# Fitting an antibody to a helical surface of MTERF1

How can an antibody cover greasy side chains without stranding the charges beside them? This site on MTERF1, the chloroplast transcription termination factor MTEF1 of Arabidopsis thaliana, mixes leucines with glutamates, arginines and small polar residues. Burying hydrocarbon is favorable, but polar groups that lose water need new partners.

Target sequence: AGETSDTGILFREKLIYLQDLNVDPHKALRVNPSLRSAPISSVVSVETLLSSTGLSRPAVGRILDMFPDLLTSDPESEILPVLRFLSNEISISEQDIPKSISRCPRLLISSVDYQLRPALTFLKTLGFVGRDTITSRNTVLLVSNVERTLIPKIEYLEEGLGFTREEVAKMVVRSPALLTYSVDNNLVPKVEFFIEEMRGDVKELKRFPQYFSFSLERKIKPRHRLLKEHGILMPLSEMLKVSDGQFNHWLLELRLRSAERR

Starting antibody Fv: VH: QVQLVESGGGVVRPGRSLRLSCAASGFTFDNYGINWVRQAPGKGLEWVAIISFNSGSIYYRDSVKGRFTISRDDSKNTLYLQMNSLRTEDTAVYYCARHPWVMTNKRTFAFDIWGLGTTVTVSS VL: DIVMTQSPLSLSVTPGEPASISCRSSQSLLQSRGYNYLDWYLQKPGHSPQLLIYWGSYRASGVPDRFSGSGSGTEYTLKISRVEAEDVGVYYCMQALQTPFTFGQGTKLEIK

Here is the predicted structure of the unmutated complex.
Amino acid sequence: AGETSDTGILFREKLIYLQDLNVDPHKALRVNPSLRSAPISSVVSVETLLSSTGLSRPAVGRILDMFPDLLTSDPESEILPVLRFLSNEISISEQDIPKSISRCPRLLISSVDYQLRPALTFLKTLGFVGRDTITSRNTVLLVSNVERTLIPKIEYLEEGLGFTREEVAKMVVRSPALLTYSVDNNLVPKVEFFIEEMRGDVKELKRFPQYFSFSLERKIKPRHRLLKEHGILMPLSEMLKVSDGQFNHWLLELRLRSAERR
Amino acid sequence: QVQLVESGGGVVRPGRSLRLSCAASGFTFDNYGINWVRQAPGKGLEWVAIISFNSGSIYYRDSVKGRFTISRDDSKNTLYLQMNSLRTEDTAVYYCARHPWVMTNKRTFAFDIWGLGTTVTVSS
Amino acid sequence: DIVMTQSPLSLSVTPGEPASISCRSSQSLLQSRGYNYLDWYLQKPGHSPQLLIYWGSYRASGVPDRFSGSGSGTEYTLKISRVEAEDVGVYYCMQALQTPFTFGQGTKLEIK
């Protein structure tokens, strides 16, 4: 009676509750109009479930602000299955579950049957098994669509670079972040610079896939320019694995040695 | 309706064993953590043990550790407390108590559903 | 072990009047995560306990709004704005922060 027909007071209580959690009520209502009619007890039950995983209240607030659709989700039928999947099928420890959720809150709005499990199954075909299985640190791969996102990246590495499926699988298992990079805005520009400007051998990218994790403009290009100016040839791993300070120190040493020989 | 019903209580001599059961109905048992809480005659409430969903975390109060074993059979929606080496101070009404949606291994926040209790009397 | 101390241990109240029960913990129940791990339970005569308040101030489903919880850290209060006959029983606070979970001694509420 009071919850549905006298909505002014109850609606204000819901807005105050959201503000206390640092959830923007205007954004939440815009994204999730169903929140307007949802009982406050249902909204609180979502906070209760998320907190029970070990998430802090500020973290719960940030997640709900990011994904207001969760505020009207049924905890037991829509959220808990995700948590059970992470615990049982991924084998993430209870201590690490809140870390995994904080790193990738999108997991909580993802279907286990239509998104998470299909993604896990596909990743297993690439070699994400045993020692190399998915962990709490890379669950973001599970929220990527297999057909629209993962496969195109695999295909670029195969067809665009001339690697076999087996070779690509080994590369992505060694460097899972490869599956998070944009083909057009990351992979392609870095491959083009490597082949055209650095005159590199594509096989080195297979051996050192971490190349794609470094900034093209802030690290790859500046260091290549400095090496080229001094006539130095260096494998990618030696060029890129050291800090800016260490790289500059090494370069100064080399220049000093060159001056001493004269 | 959500319900917890304890059974298996009785009168035993010190040093003997009893097995308590807690039958759950009206909710998805697998999703919940369950506790045993006891109350000695004329005394307050005393927490005994907790088991998380999927049996991932188990904790006991010190005075029963090594003597009591909490377990669950999710296929039967049943919680158990095996009580060995019973002592007179174990005499109490034993309640099972549900807490919702537990993922944490050391915390709980609310016992929202309680059973009716089963009486255990340990006397010589 | 966290010791929970309730006061008063017994309370006799005229119907319609307010009642207040205090609970103090030997250490803070407020964690860096922003939750107070303190519950209130009522055990009516002849019944098992029932949840009233969790996290210090959150009212459980179905609990009348005349019950309210407040406090933080080591000090907590349960208030009943207008006591009714059905409120008779023993009230317990419990810390849920760490095992062993521990209860206060109980406060018996009676009607004059």

However plausible they seem, the structures and binding effects here are computed, not measured. H: and L: mark the antibody's heavy and light chains, and target residues have no prefix. Numbering is sequential along each chain. Each mutant is built on the running best, initially the starting design, and compared with it.

## CDR-H3 and its neighboring loops

Problem: H:V102 grazes S52, and H:M103 rests against T53. What follows from V to N at position H:102 with M to L at position H:103?

Solution: A large predicted loss, with no reliable placement on the target. Contacts cannot explain it, and neither mutation can be blamed alone.

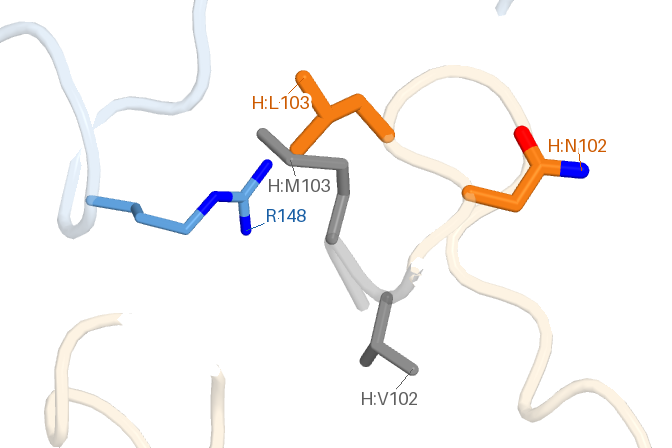
V to N at H:102 and M to L at H:103 near R148, with the old binder overlaid on the new pose, old side chains gray, new ones orange and target residues blue. Dashes in these pictures mark polar contacts in a single prediction; the text counts only contacts that most of the models share.

Problem: H:G56 has no steady partner, while L:Y35 hydrogen-bonds to E47 and lies against E47, S51 and R57. What about G to Y at position H:56 with Y to S at position L:35?

Solution: The mutant scores far below the running best, and its pose is uncertain. Serine may be too short to replace tyrosine, or the new ring may crowd CDR-H2.

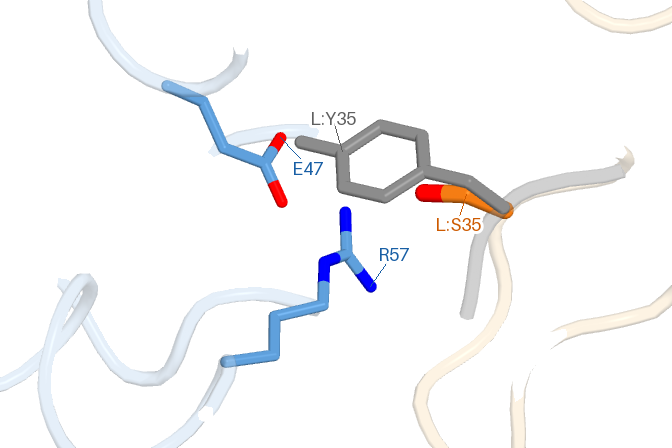
Y to S at L:35 with E47 and R57, the old binder overlaid on the new pose.

Problem: H:M103 touches T53, and L:Q31 makes no lasting contact. How does M to F at position H:103 fare with Q to Y at position L:31?

Solution: Predicted affinity increases, and both mutations carry forward. H:F103 reaches L83, S87 and I97, a largely nonpolar patch that plausibly suits its ring. L:Y31 brushes G54 and L:S32 meets S56, while L:R33 releases both. The credit cannot be divided between the mutations.

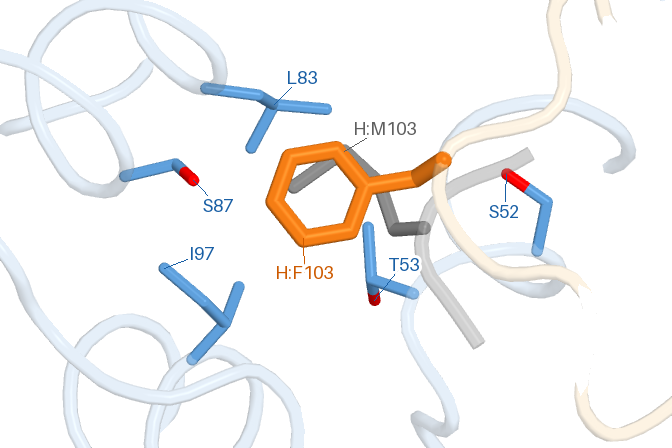
M to F at H:103 among S52, T53, L83, S87 and I97.

## Aromatic side chains across the site

Problem: L:Y31 only skims G54. What does Y to N at position L:31 do?

Solution: It is predicted to impair binding, so tyrosine stays. Asparagine finds no steady partner, and H:F103 trades S87 and I97 for E94. The tyrosine may help position the loops indirectly.

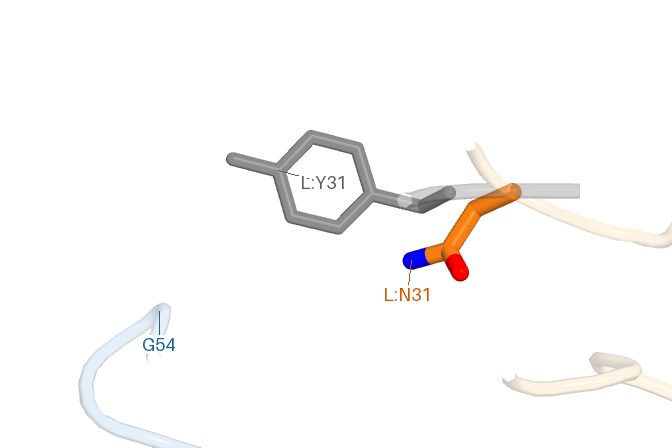
Y to N at L:31 beside G54.

Problem: L:Y31 borders G54, while L:Y58 covers V44 and E47 and hydrogen-bonds to E47 and R57. What comes of Y to Q at position L:31 with Y to W at position L:58?

Solution: Predicted affinity is far lower, and no dependable pose emerges. Tryptophan lacks the hydroxyl that probably serves those charged partners, though the L:31 mutation may also contribute.

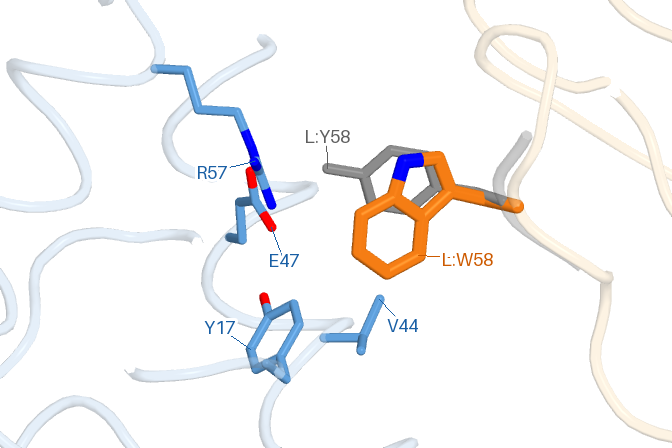
Y to W at L:58 with Y17, V44, E47 and R57.

Problem: H:F53 leans on R84. How does F to K at position H:53 compare?

Solution: It scores far below the running best, without a trustworthy pose. A ring can lie favorably against arginine, whereas lysine's positive charge would likely repel it.

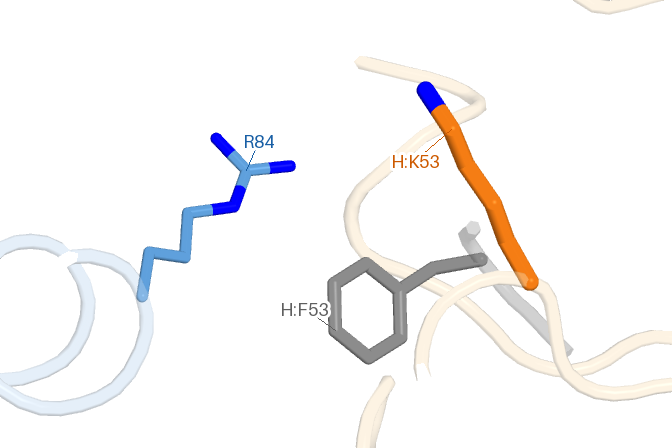
F to K at H:53 beside R84.

Problem: H:W101 contacts S45, L49, P75 and E76, and L:Y31 grazes G54. What happens with W to E at position H:101 and Y to Q at position L:31?

Solution: Predicted affinity decreases sharply, and the antibody's placement is unresolved. Burying a carboxylate near L49 and acidic E76 is probably costly, although this mutant does not isolate that effect.

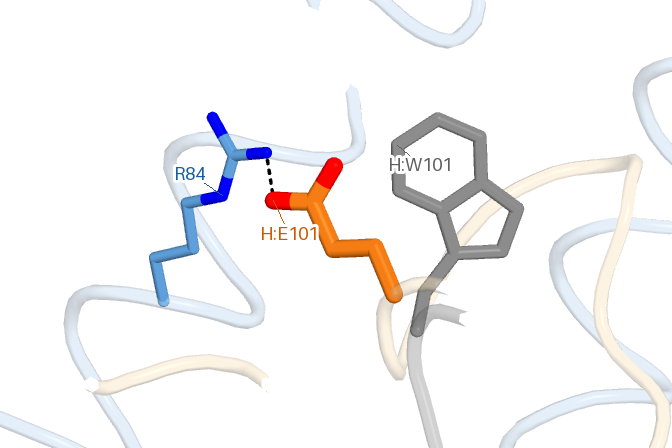
W to E at H:101 with R84, the old binder overlaid on the new pose.

Problem: L:W55 lies over T48 and S51, with L:Y31 still brushing G54. What about W to R at position L:55 with Y to Q at position L:31?

Solution: The pair brings a large predicted loss and no credible pose, so the running best stands. Flexible, charged arginine may cover these small neutral residues poorly, but losing L:Y31 could matter too.

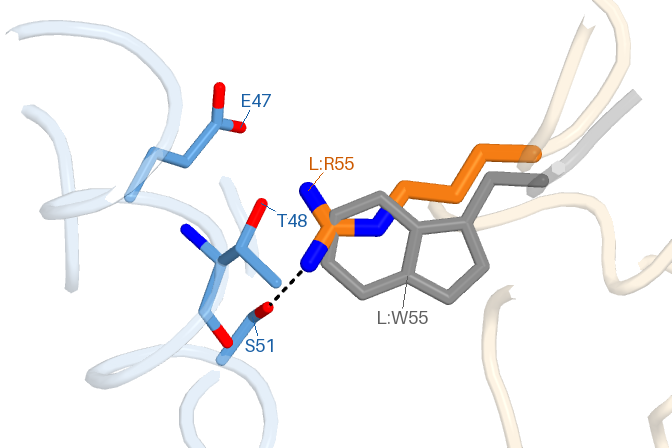
W to R at L:55 near E47, T48 and S51.

Problem: H:F53 still rests on R84. What does F to W at position H:53 do?

Solution: It is predicted to improve binding and joins the running best. Tryptophan spans R84 and N88, H:D30 gains a salt bridge to R84, and H:W101 leaves E76 for L80 and L83. The broader ring seems to seat the heavy chain more snugly along this helix.

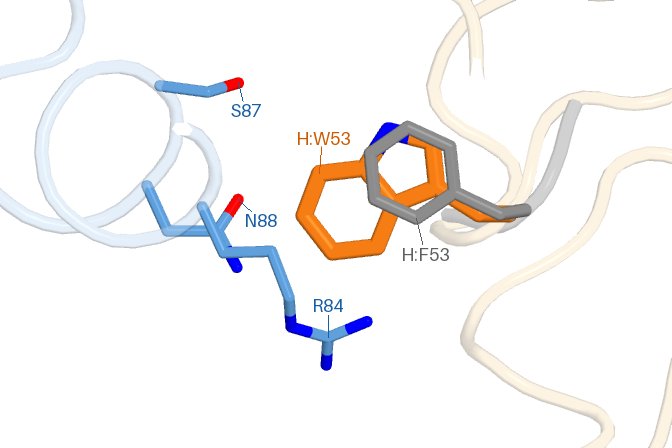
F to W at H:53 with R84, S87 and N88.

## CDR-L1 and the loop around G54

Problem: L:S32 lightly touches G54 and S56. How does S to N at position L:32 fare?

Solution: Predicted affinity is about unchanged, and serine stays. Asparagine hydrogen-bonds to the G54 backbone, but L:Y58 loses its bond to R57 and H:F109 leaves S52. Gains and losses may cancel.

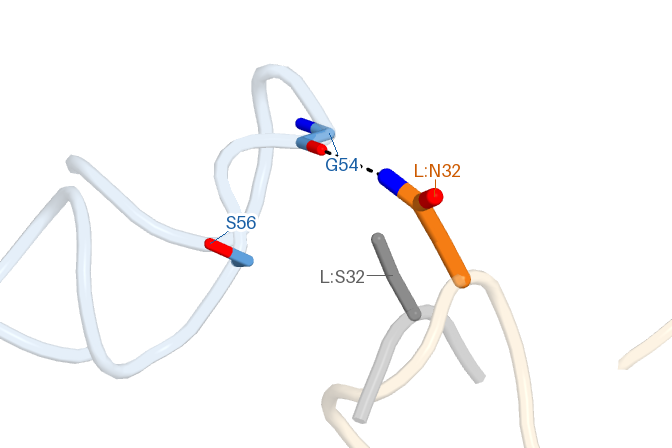
S to N at L:32 beside G54 and S56.

Problem: L:R33 now makes only glancing contact with R57 and P58. What follows from R to N at position L:33?

Solution: A predicted gain, which carries forward. L:N33 forms a backbone-to-backbone hydrogen bond with R57, and L:Y35 bonds to S51. Arginine makes that same backbone bond in the starting design, so asparagine's advantage may be less bulk and no positive charge near R57.

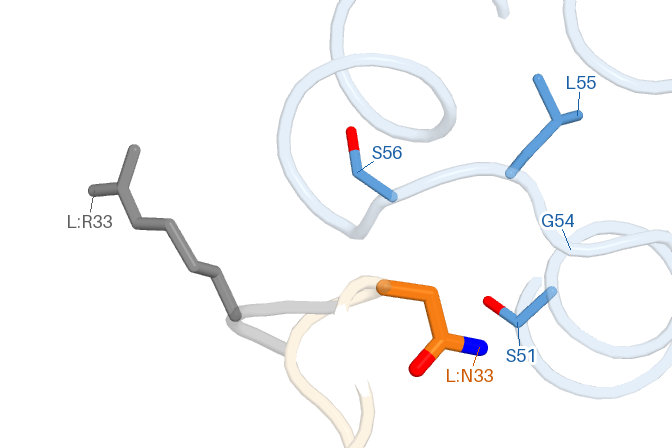
R to N at L:33 with S51, G54, L55 and S56, the old binder overlaid on the new pose.

## CDR-H3 and the adjoining light chain

Problem: H:W101 nestles against L49, L80 and L83, with a backbone hydrogen bond to S52, and L:W55 covers T48 and S51. What about W to M at position H:101 with W to Y at position L:55?

Solution: The mutant scores about level with the running best and is not kept. Methionine retains the S52 bond and touches L80 and R84, while tyrosine contacts and hydrogen-bonds to S51. Preserving nonpolar bulk and an aromatic ring, respectively, may be enough.

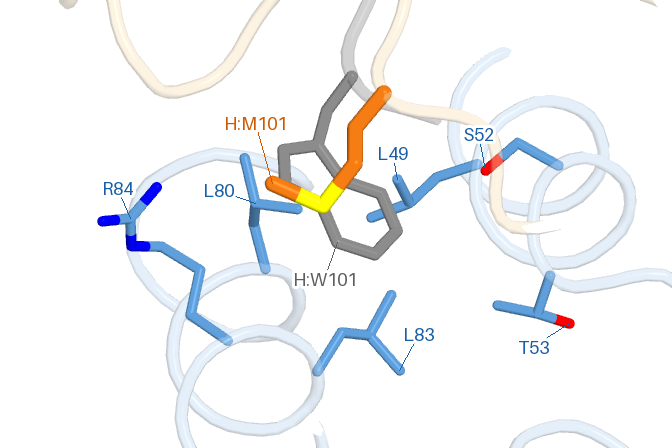
W to M at H:101 among L49, S52, L80, L83 and R84.

Problem: H:T104 sits against E94. What does T to Q at position H:104 do?

Solution: Predicted affinity holds roughly steady, and threonine remains. Glutamine also rests on E94, suggesting that either neutral polar side chain serves.

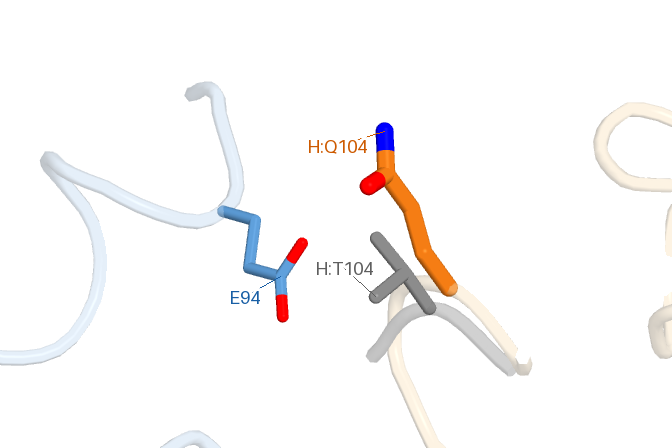
T to Q at H:104 beside E94.

Problem: H:F109 contacts T48 and S52, and L:N33 pairs backbones with R57. How does F to L at position H:109 fare with N to Y at position L:33?

Solution: Predicted affinity is lower, and neither mutation is kept. Leucine reaches only T48, tyrosine grazes R57 and P58 without the backbone bond, and H:W53 and H:N54 release N88. Too little bulk at H:109, too much at L:33, or both could be responsible.

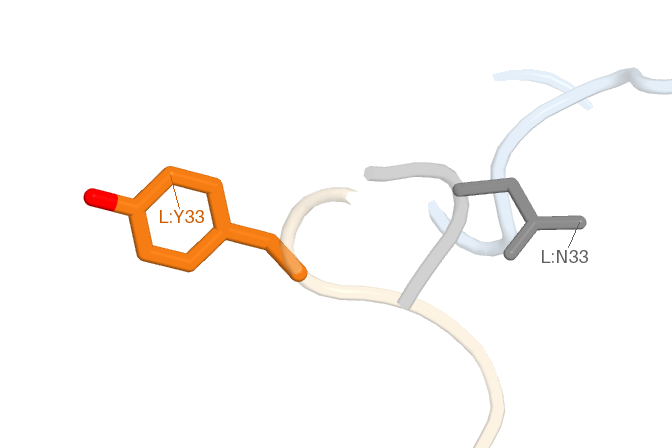
N to Y at L:33, the old binder overlaid on the new pose, with no target residue near enough to draw.

## The whole interface

The best design overall carries H:W53, H:F103, L:Y31 and L:N33. It scores far above the start, and its predicted interface is moderately confident.

Its sequence: VH: QVQLVESGGGVVRPGRSLRLSCAASGFTFDNYGINWVRQAPGKGLEWVAIISWNSGSIYYRDSVKGRFTISRDDSKNTLYLQMNSLRTEDTAVYYCARHPWVFTNKRTFAFDIWGLGTTVTVSS VL: DIVMTQSPLSLSVTPGEPASISCRSSQSLLYSNGYNYLDWYLQKPGHSPQLLIYWGSYRASGVPDRFSGSGSGTEYTLKISRVEAEDVGVYYCMQALQTPFTFGQGTKLEIK

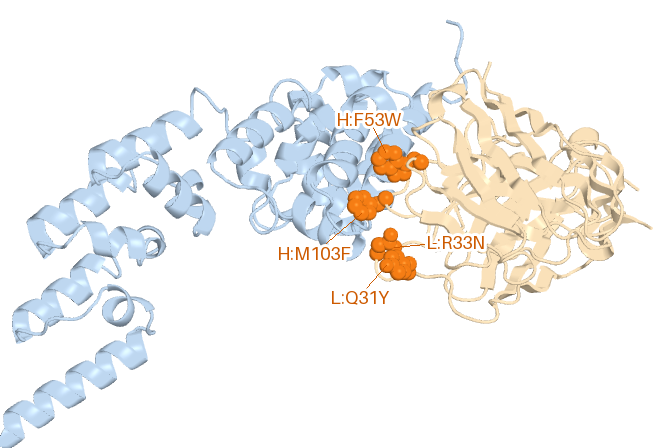
The final complex, with the target pale blue, the binder pale orange and side chains that differ from the start as orange spheres.

On the heavy chain, the predictions favor a broad ring at H:53 against R84 and N88, nonpolar bulk at H:101 among the target's leucines, and, on evidence from paired mutations, phenylalanine at H:103 near I97 and at H:109 over T48 and S52. Polar partners surround this core: H:D30 meets R84, H:N31 and H:Y32 meet E76, and H:K106 and H:R107 meet E94.

On the light chain, they favor tyrosines at L:35 and L:58 for E47 and R57, an aromatic at L:55 over S51, tyrosine at L:31, and compact, neutral asparagine at L:33. They argue against positive charge at H:53 or L:33, facing the target's arginines, and, more tentatively, against charge at H:101 or L:55 and against replacing the tyrosines that hold E47.